Engineer: The target is a fatty acid-binding protein from Acariformes: MVQFEGKYQLESSENFDEFLKELGVGFILRNLAKTTKPTIEVVKDGDYWVIKTHTSLKTTEIRFKIDEEFDESRMDGKTVKTVVVMDGDNTMVQTQKGDKEVKIIREFSETHLKTTCIVGEITSVRVYKRSV

The starting nanobody, numbered sequentially, is: QVQLQESGGGLVQAGGSLRLSCAGSGRTAGAFIFAWFRQAPGKEREFVSSIQIKKGTTVYRDSVKGRFTIARDNAANAVYLQMNSLKPEDTAVYYCAAVDRKSGKDYWGQGTQVTVSS

A model of the two together, with the target as the first chain:
């Protein structure tokens, strides 16, 4: 039985600097990302899912319905068409359709959220531990 | 054009204090984050502290938290780093940096040397 809603704290991060670098994120912001331990909050609001990412610098969020394309505002100031689909019972697959296609695969378990971020040949894996 | 100029570096004994200043000229009004980085010889440039312009939110490297304080003075168009309880491992060239809101580009000062003797 998998519950998506909850709060998740970053436990491990691999190759995220290379992922951000491929997206064109500058050195200052990439280093800030290394210094902060983000938390993720997942909430269901009717038919909408809301995923918030909290850092000491800012909170970003996406609000979406499964299988419905929406406009996502990225931290680089660009707006991209995005869709989130379910893959099986425990996985959300987010596809951002920008200059480079970005996939963010979120695998939920009772104890963890594993996030795999893919752009081009670069794969970053970030694992969050459920805190509530 | 954004120009950043650091000052306030020098030689200090362990346990001492220094105050670094970073003066912006021209077009620093476009920055949304100011930051301090440092680089010791043979090491990578590492993050020290940042301040977000609008909200004043600050971030510190764990090893300096409680000892260093970043502040912005909007009237003086300046950013400061107060460094207290200095340790020999704080020895480095300290760089002021900013991220431009519109372009997302990084801007750097020339650096100022801080040397902490034991």
């Amino acid at each position: 039985m998998v519950q998506f809603e909850g709060k998740y704290q970053l436990e491990s991060s691999e190759n995220f600097d290379e992922f951000l670098k491929e997206l064109g994120v500058g050195f200052i912001l990439r280093n800030l990302a290394k210094t902060t331990k983000p938390t993720i909050e997942v909430v269901k609001d009717g038919d909408y899912w809301v995923i918030k990412t909290h850092t000491s610098l800012k909170t970003t969020e996406i609000r979406f319905k499964i299988d419905e394309e929406f406009d996502e505002s990225r931290m680089d100031g660009k707006t991209v068409k995005t869709v989130v689909v379910m893959d099986g019972d425990n996985t959300m697959v987010q596809t951002q359709k920008g200059d480079k296609e970005v996939k963010i695969i979120r695998e939920f378990s009772e104890t963890h959220l594993k996030t795999t971020c893919i752009v081009g040949e670069i794969t970053s894996v970030r694992v969050y531990k459920r805190s509530v | 054009q954004v120009q950043l100029q650091e000052s306030g570096g020098g030689l200090v004994q362990a346990g001492g204090s220094l105050r670094l200043s970073c003066a912006g000229s021209g077009r620093t009004a476009g920055a949304f984050i100011f930051a301090w980085f440092r680089q010791a010889p043979g090491k990578e440039r590492e993050f020290v502290s940042s301040i977000q312009i609008k909200k004043g939110t600050t971030v510190y490297r764990d090893s300096v938290k409680g000892r260093f304080t970043i502040a912005r003075d909007n009237a003086a168009n300046a950013v400061y780093l107060q460094m207290n309880s200095l340790k020999p491992e704080d020895t480095a060239v300290y760089y002021c940096a900013a991220v431009d809101r519109k372009s997302g580009k990084d801007y750097w000062g020339q650096g100022t040397q801080v040397t902490v003797s034991s």

Analyst: Every structure and binding effect here is a computational prediction, not a measurement.

Engineer: Take T57A/G104R. The binder's T57, in CDR2, grazes target S56 and L57, while G104, in CDR3, has no stable contact. Is this variant predicted to bind better?

Analyst: Yes, and it becomes the best design so far. A57 rests against target L57. R104 hydrogen-bonds to target M75's backbone and lies against D76 and G77, although framework R45 leaves target F27. Arginine's reach and charge plausibly suit that acidic loop, but either mutation could contribute.

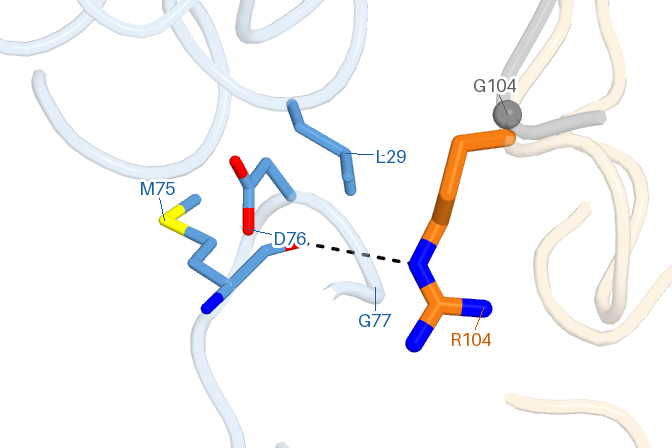
G104R near target M75, D76 and G77, with the old side chain gray, the new orange and target residues blue. These views use one predicted model apiece and draw its polar contacts as dashes; the text goes by what most predictions agree on, which may be fewer bonds.

Engineer: Suppose we add F32K/V59Y/V99I/R104K. F32, in CDR1, touches target L29; V59, in CDR2, covers target L32, T35, T36 and L57; V99, in CDR3, meets target I28 and L29; R104 holds the loop. What happens?

Analyst: Predicted binding weakens sharply. I99 keeps its contacts, but K32 nears target K58, Y59 shifts to target S56 and L57, and K104 loses the hydrogen bond. Charge repulsion and lost packing may both matter.

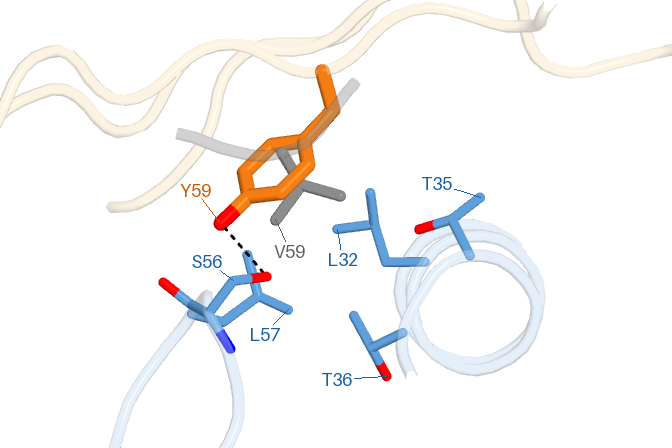
V59Y with target L32, T35, T36, S56 and L57.

Engineer: Consider A97V/A98E/V99T in CDR3. A97 and V99 contact target I28, V99 also reaches L29, and A98 only brushes I28. Does this raise, lower or preserve binding?

Analyst: It lowers predicted binding greatly, leaving no reliable bound structure. Extra bulk and polarity may suit this hydrophobic stretch of target helix poorly.

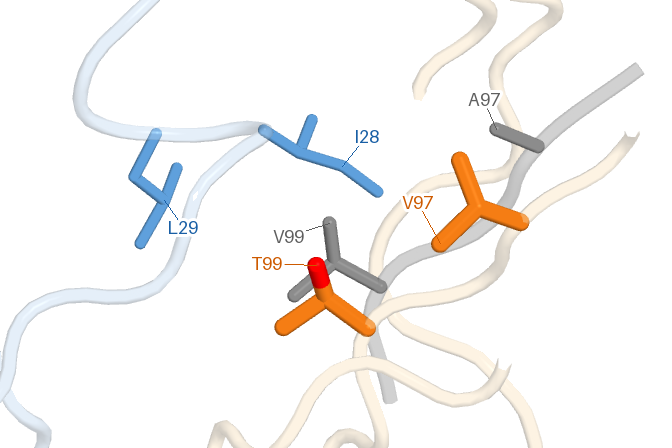
V99T and A97V with target I28 and L29.

Engineer: Would V59M/D106N make a stronger or weaker candidate? V59 covers the patch around target L32, and D106, in CDR3, hydrogen-bonds to the backbone of target F27 and I28.

Analyst: Neither; it is predicted to be equivalent and isn't kept. Both replacements preserve the contacts, suggesting that 59 accepts a longer hydrophobic chain and that 106 can manage without charge.

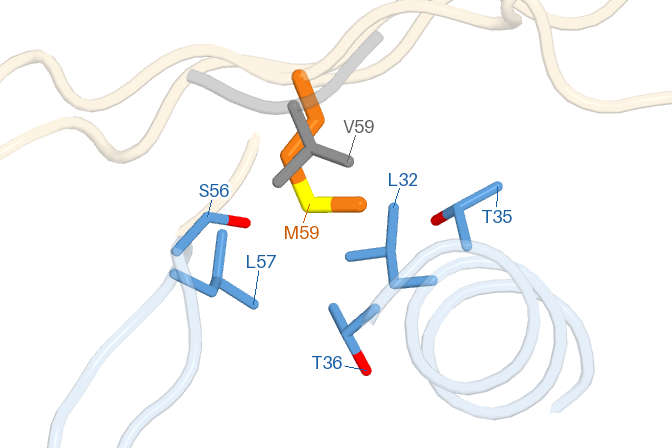
V59M with target L32, T35, T36 and L57.

Engineer: Categorise I33L/R104G as affinity-enhancing, reducing or neutral. I33, in CDR1, skims target L29, L32 and L57; R104 bonds to target M75.

Analyst: Affinity-reducing, by prediction. L33 remains marginal, G104 releases the loop, and binder A57 and V59 lose target L57. Losing the arginine is a likely cause, though it isn't isolated.

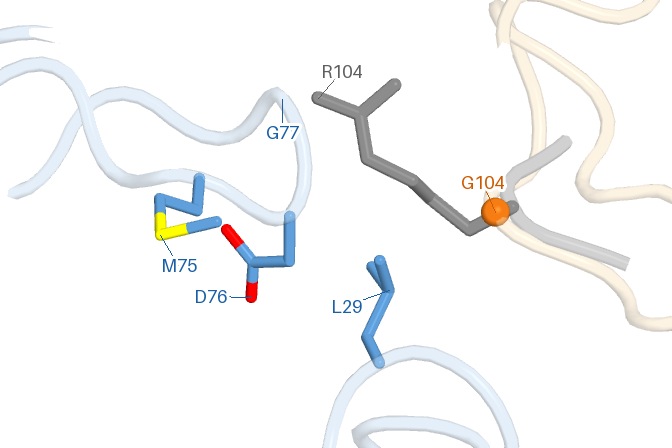
R104G with target M75, D76 and G77.

Engineer: In CDR2, Q52 grazes target L57, K54 has no stable partner, and V59 covers its patch. Is Q52L/K54E/V59L predicted to bind better?

Analyst: Yes, so it is carried forward. L52 settles against target L57, L59 retains valine's contacts, and binder S50 gains target L32. E54 makes no lasting contact. The leucines probably bury this hydrophobic surface more fully.

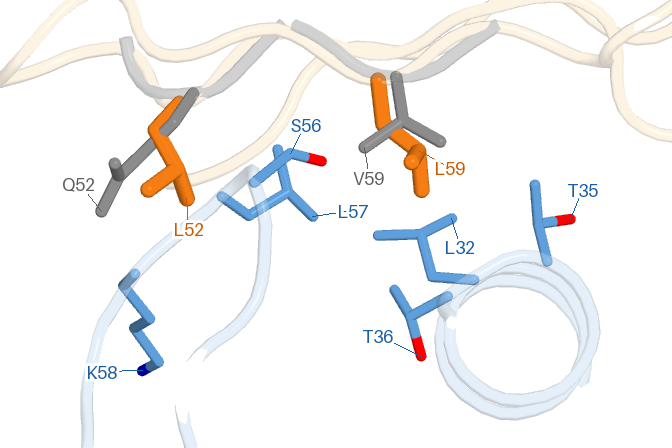
V59L and Q52L with target L32, T35, T36 and L57.

Engineer: Suppose F32L/R104M comes next, where F32 touches target L29 and R104 bonds to target M75. What happens?

Analyst: Binding would probably weaken. Binder L32 loses its contact, M104 touches only target D76, and binder S50 and L59 leave target L32. Methionine has length but lacks arginine's hydrogen-bond donors, which may explain part of it.

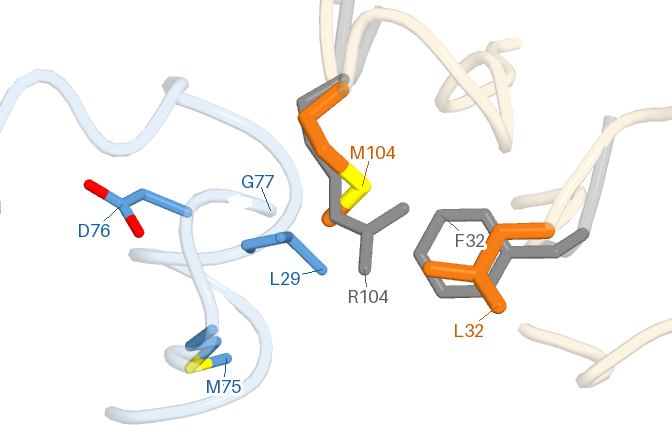
R104M and F32L with target L29, M75, D76 and G77.

Engineer: Consider F32M/F34Y/K55N/D100E. F32 touches target L29, while F34 in CDR1, K55 in CDR2 and D100 in CDR3 lack steady partners. Which way does binding go?

Analyst: Predicted binding rises, making this the best design so far. N55 hydrogen-bonds to target L57's backbone, and binder L52 gains target K58. M32, Y34 and E100 make no stable contacts. The new bond and one fewer lysine near K58 may help, but the credit can't be divided.

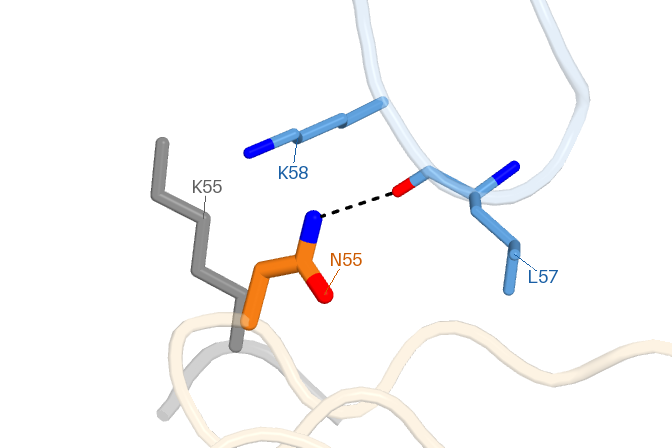
K55N with target L57 and K58.

Engineer: Would A57R/A97G/R104G be stronger or weaker? The binder's A57 meets target L57, A97 meets target I28, and R104 holds the M75 loop.

Analyst: Much weaker, the prediction says. R57 keeps its contact, but the glycines only brush target I28 and D76. Binder F47 and L59 lose target T35, and L59 also loses L32. M32 gains target L29, yet overall the interface seems to loosen.

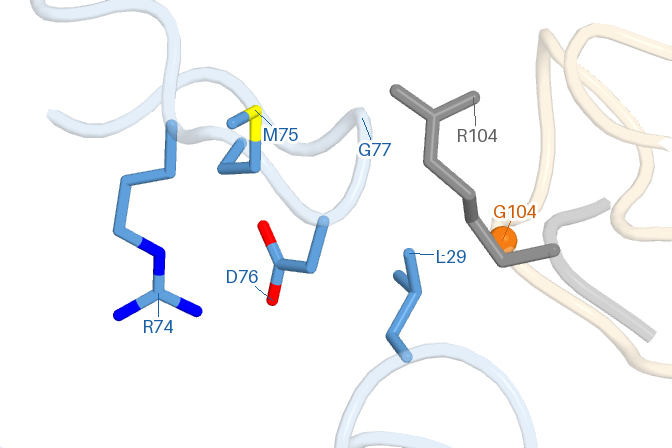
R104G with target R74, M75, D76 and G77.

Engineer: Categorise I33F/S50H/D106S. I33 contacts target L32, S50 in CDR2 skims target L32 and L57, and D106 bonds to target F27 and I28.

Analyst: Strongly affinity-reducing in the prediction, with no credible complex. The rings may crowd target L32, and serine may be too short for the backbone bonds.

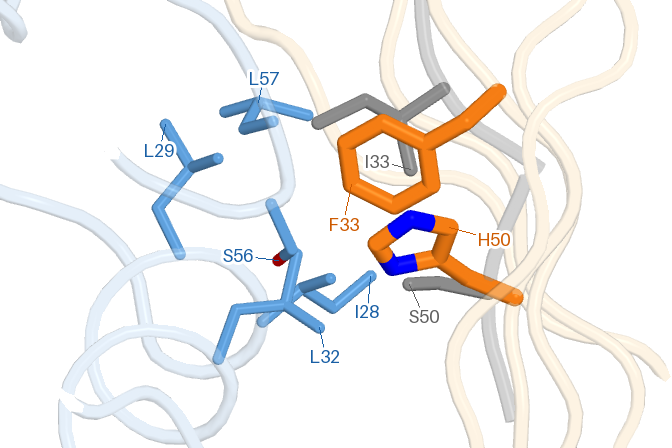
I33F and S50H with target L32, S56 and L57.

Engineer: T58, in CDR2, grazes target S56 and L57, and L59 covers target L32, T35, T36 and L57. Is T58N/L59E the better binder?

Analyst: No, predicted worse. N58 stays peripheral. E59 hydrogen-bonds to target S56 and keeps L57 but abandons L32, T35 and T36. A polar bond apparently doesn't repay the lost hydrophobic cover.

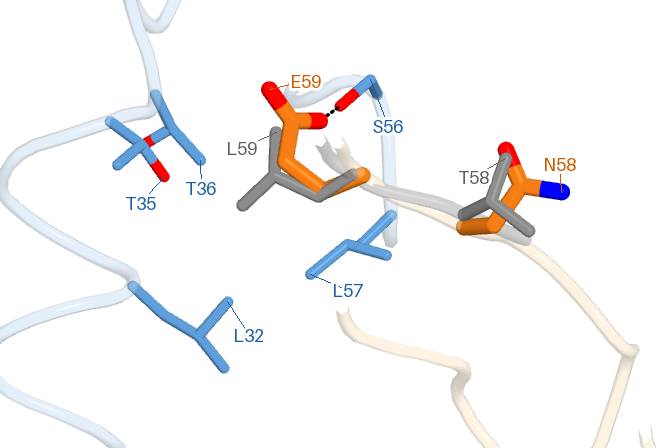
L59E and T58N with target L32, T35, T36, S56 and L57.

Engineer: Suppose we introduce S50A/L59I/V99P/D106L. S50 skims target L32, L59 covers it, V99 meets target I28 and L29, and D106 bonds to the target backbone. What follows?

Analyst: Binding would probably weaken greatly, and no dependable pose emerges. Leucine's side chain cannot make aspartate's hydrogen bonds, and proline may distort CDR3.

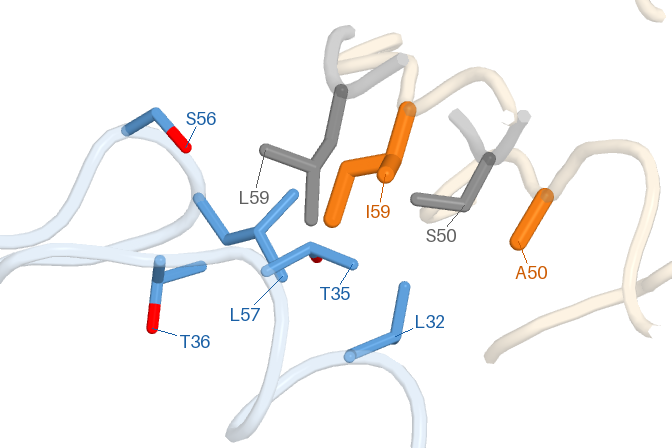
L59I and S50A with target L32, T35, T36 and L57.

Engineer: Consider I33A/L52F/A97L/Y107S. I33 touches target L32, L52 touches target L57 and K58, A97 meets target I28, and Y107 in CDR3 brushes it. Is binding raised, lowered or preserved?

Analyst: Lowered substantially, as modelled. A33 and S107 lose contact, and F52 trades target K58 for L32. L97 keeps target I28, but framework W108 loses it, and L59 leaves target T35 and T36. The larger side chains may displace their neighbours.

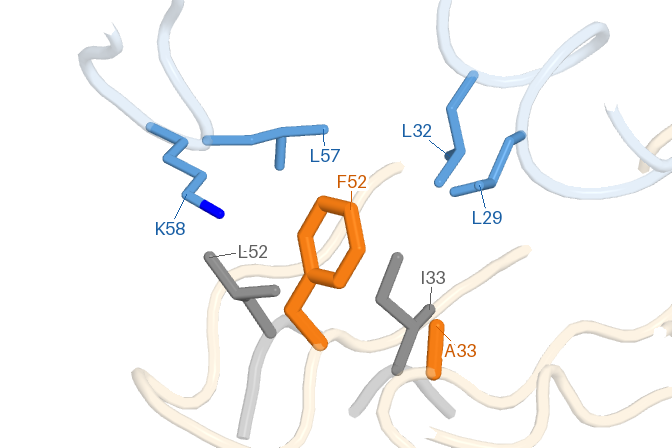
L52F and I33A with target L32, L57 and K58.

Engineer: Would I33H/S50A/T58N/L59R be stronger or weaker? I33 and L59 both contact target L32, while S50 and T58 skim target L57.

Analyst: Weaker, the model suggests. H33 touches target L32 and L57, A50 stays marginal and N58 detaches. R59 bonds to target T35's backbone but gives up the rest of its patch, and N55 loses its bond. Charge at 59 again appears to cost packing.

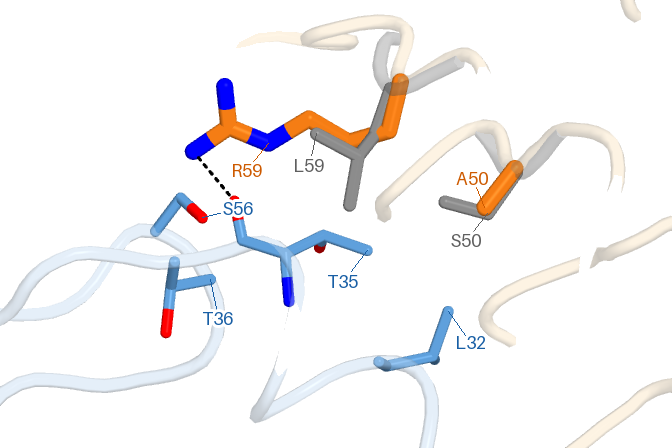
L59R and S50A with target L32, T35, T36 and S56, the old binder laid onto the new pose.

Engineer: Categorise L52T/V99Y. L52 lies against target L57 and K58, and V99 against target I28 and L29.

Analyst: Predicted to be affinity-reducing. T52 only grazes target L57. Y99 keeps valine's partners, but R104 loses its bond to target M75. Threonine may be too small, and tyrosine may nudge CDR3.

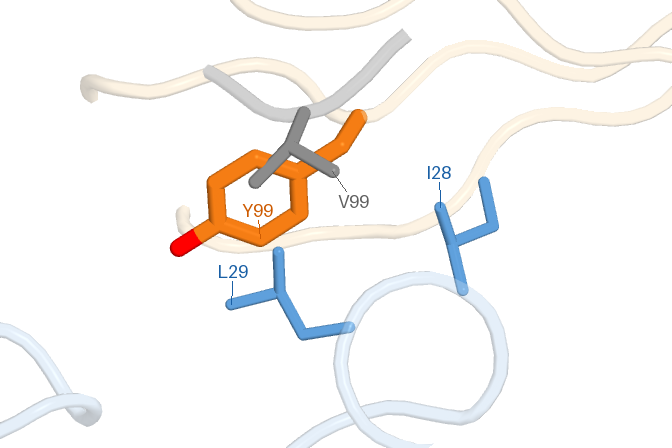
V99Y with target I28 and L29.

Engineer: M32 has no steady partner, E54 brushes target K58, L59 covers its patch, and D106 bonds to target F27 and I28. Is M32F/E54S/L59V/D106E predicted to bind better?

Analyst: No, worse. F32 regains target L29, V59 keeps the patch, and E106 keeps the bonds while adding contact with target G26 and F27. S54 detaches and I33 loses target L32, but the contacts don't clearly explain the decline.

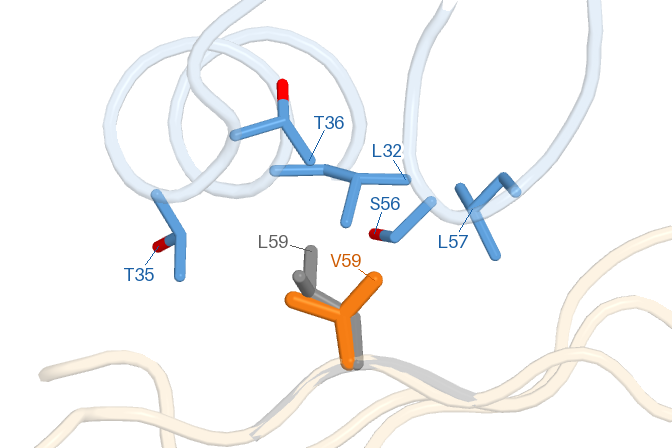
L59V with target L32, T35, T36 and L57.

Engineer: Suppose we try A57V/D106Q. A57 rests on target L57, and D106 bonds to target F27 and I28. What happens?

Analyst: Binding would probably weaken. Both replacements keep those interactions and Q106 adds target G26, but L59 loses target L32. Extra bulk at either position may shift the fit.

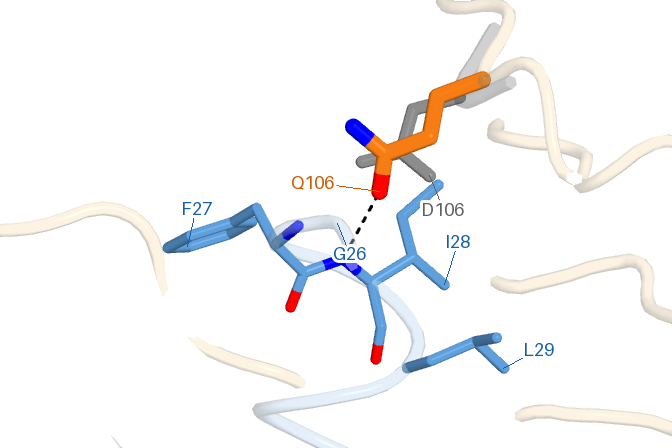
D106Q with target G26, F27 and I28.

Engineer: Consider I33L/N55D/L59V/E100D. I33 and L59 contact target L32, N55 bonds to target L57, and E100 has no stable partner. What does this do to binding?

Analyst: It lowers predicted binding. L33 moves to target L57, V59 keeps the patch, and D100 stays unengaged. D55 loses the bond, perhaps because aspartate lacks asparagine's donor group. Binder L52 also leaves target K58, and A57 leaves target L57.

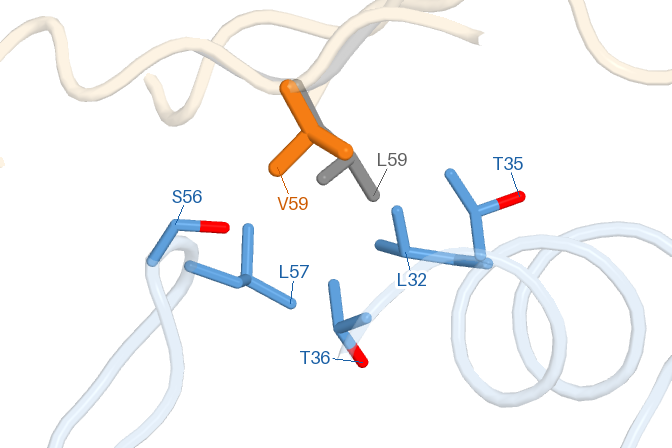
L59V with target L32, T35, T36, S56 and L57.

Engineer: Which design is best overall?

Analyst: The one combining T57A/G104R, Q52L/K54E/V59L and F32M/F34Y/K55N/D100E. It is predicted to bind far better than the start, with a confidently modelled interface: QVQLQESGGGLVQAGGSLRLSCAGSGRTAGAMIYAWFRQAPGKEREFVSSILIENGATLYRDSVKGRFTIARDNAANAVYLQMNSLKPEDTAVYYCAAVERKSRKDYWGQGTQVTVSS

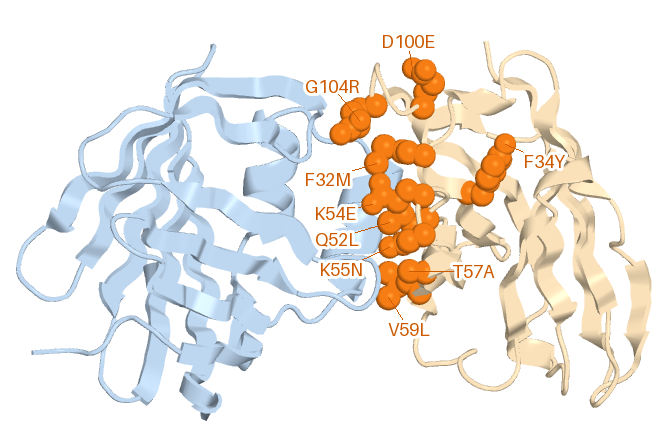
The final complex, target pale blue and binder pale orange, with side chains that differ from the start as orange spheres.

Engineer: What does this target want from a binder?

Analyst: The predictions favor hydrophobic cover of its helical face. Binder F37, W108, A97 and V99 surround target F27, I28 and L29. Binder I33, F47 and L59 cover target L32, with the last two reaching T35, while L52, A57 and L59 enclose target L57.

Around that core they favor hydrogen bonds to the target's backbone: asparagine at 55 for L57, arginine at 104 for M75, and a short aspartate, or possibly asparagine, at 106 for F27 and I28.

They disfavor charge at 59, rings at 33, 50 or 52, and replacing A97 or R104. Longer side chains at 106 also appear in poorer variants despite keeping their bonds. Since mutations always come in groups, these preferences are inferences rather than isolated effects.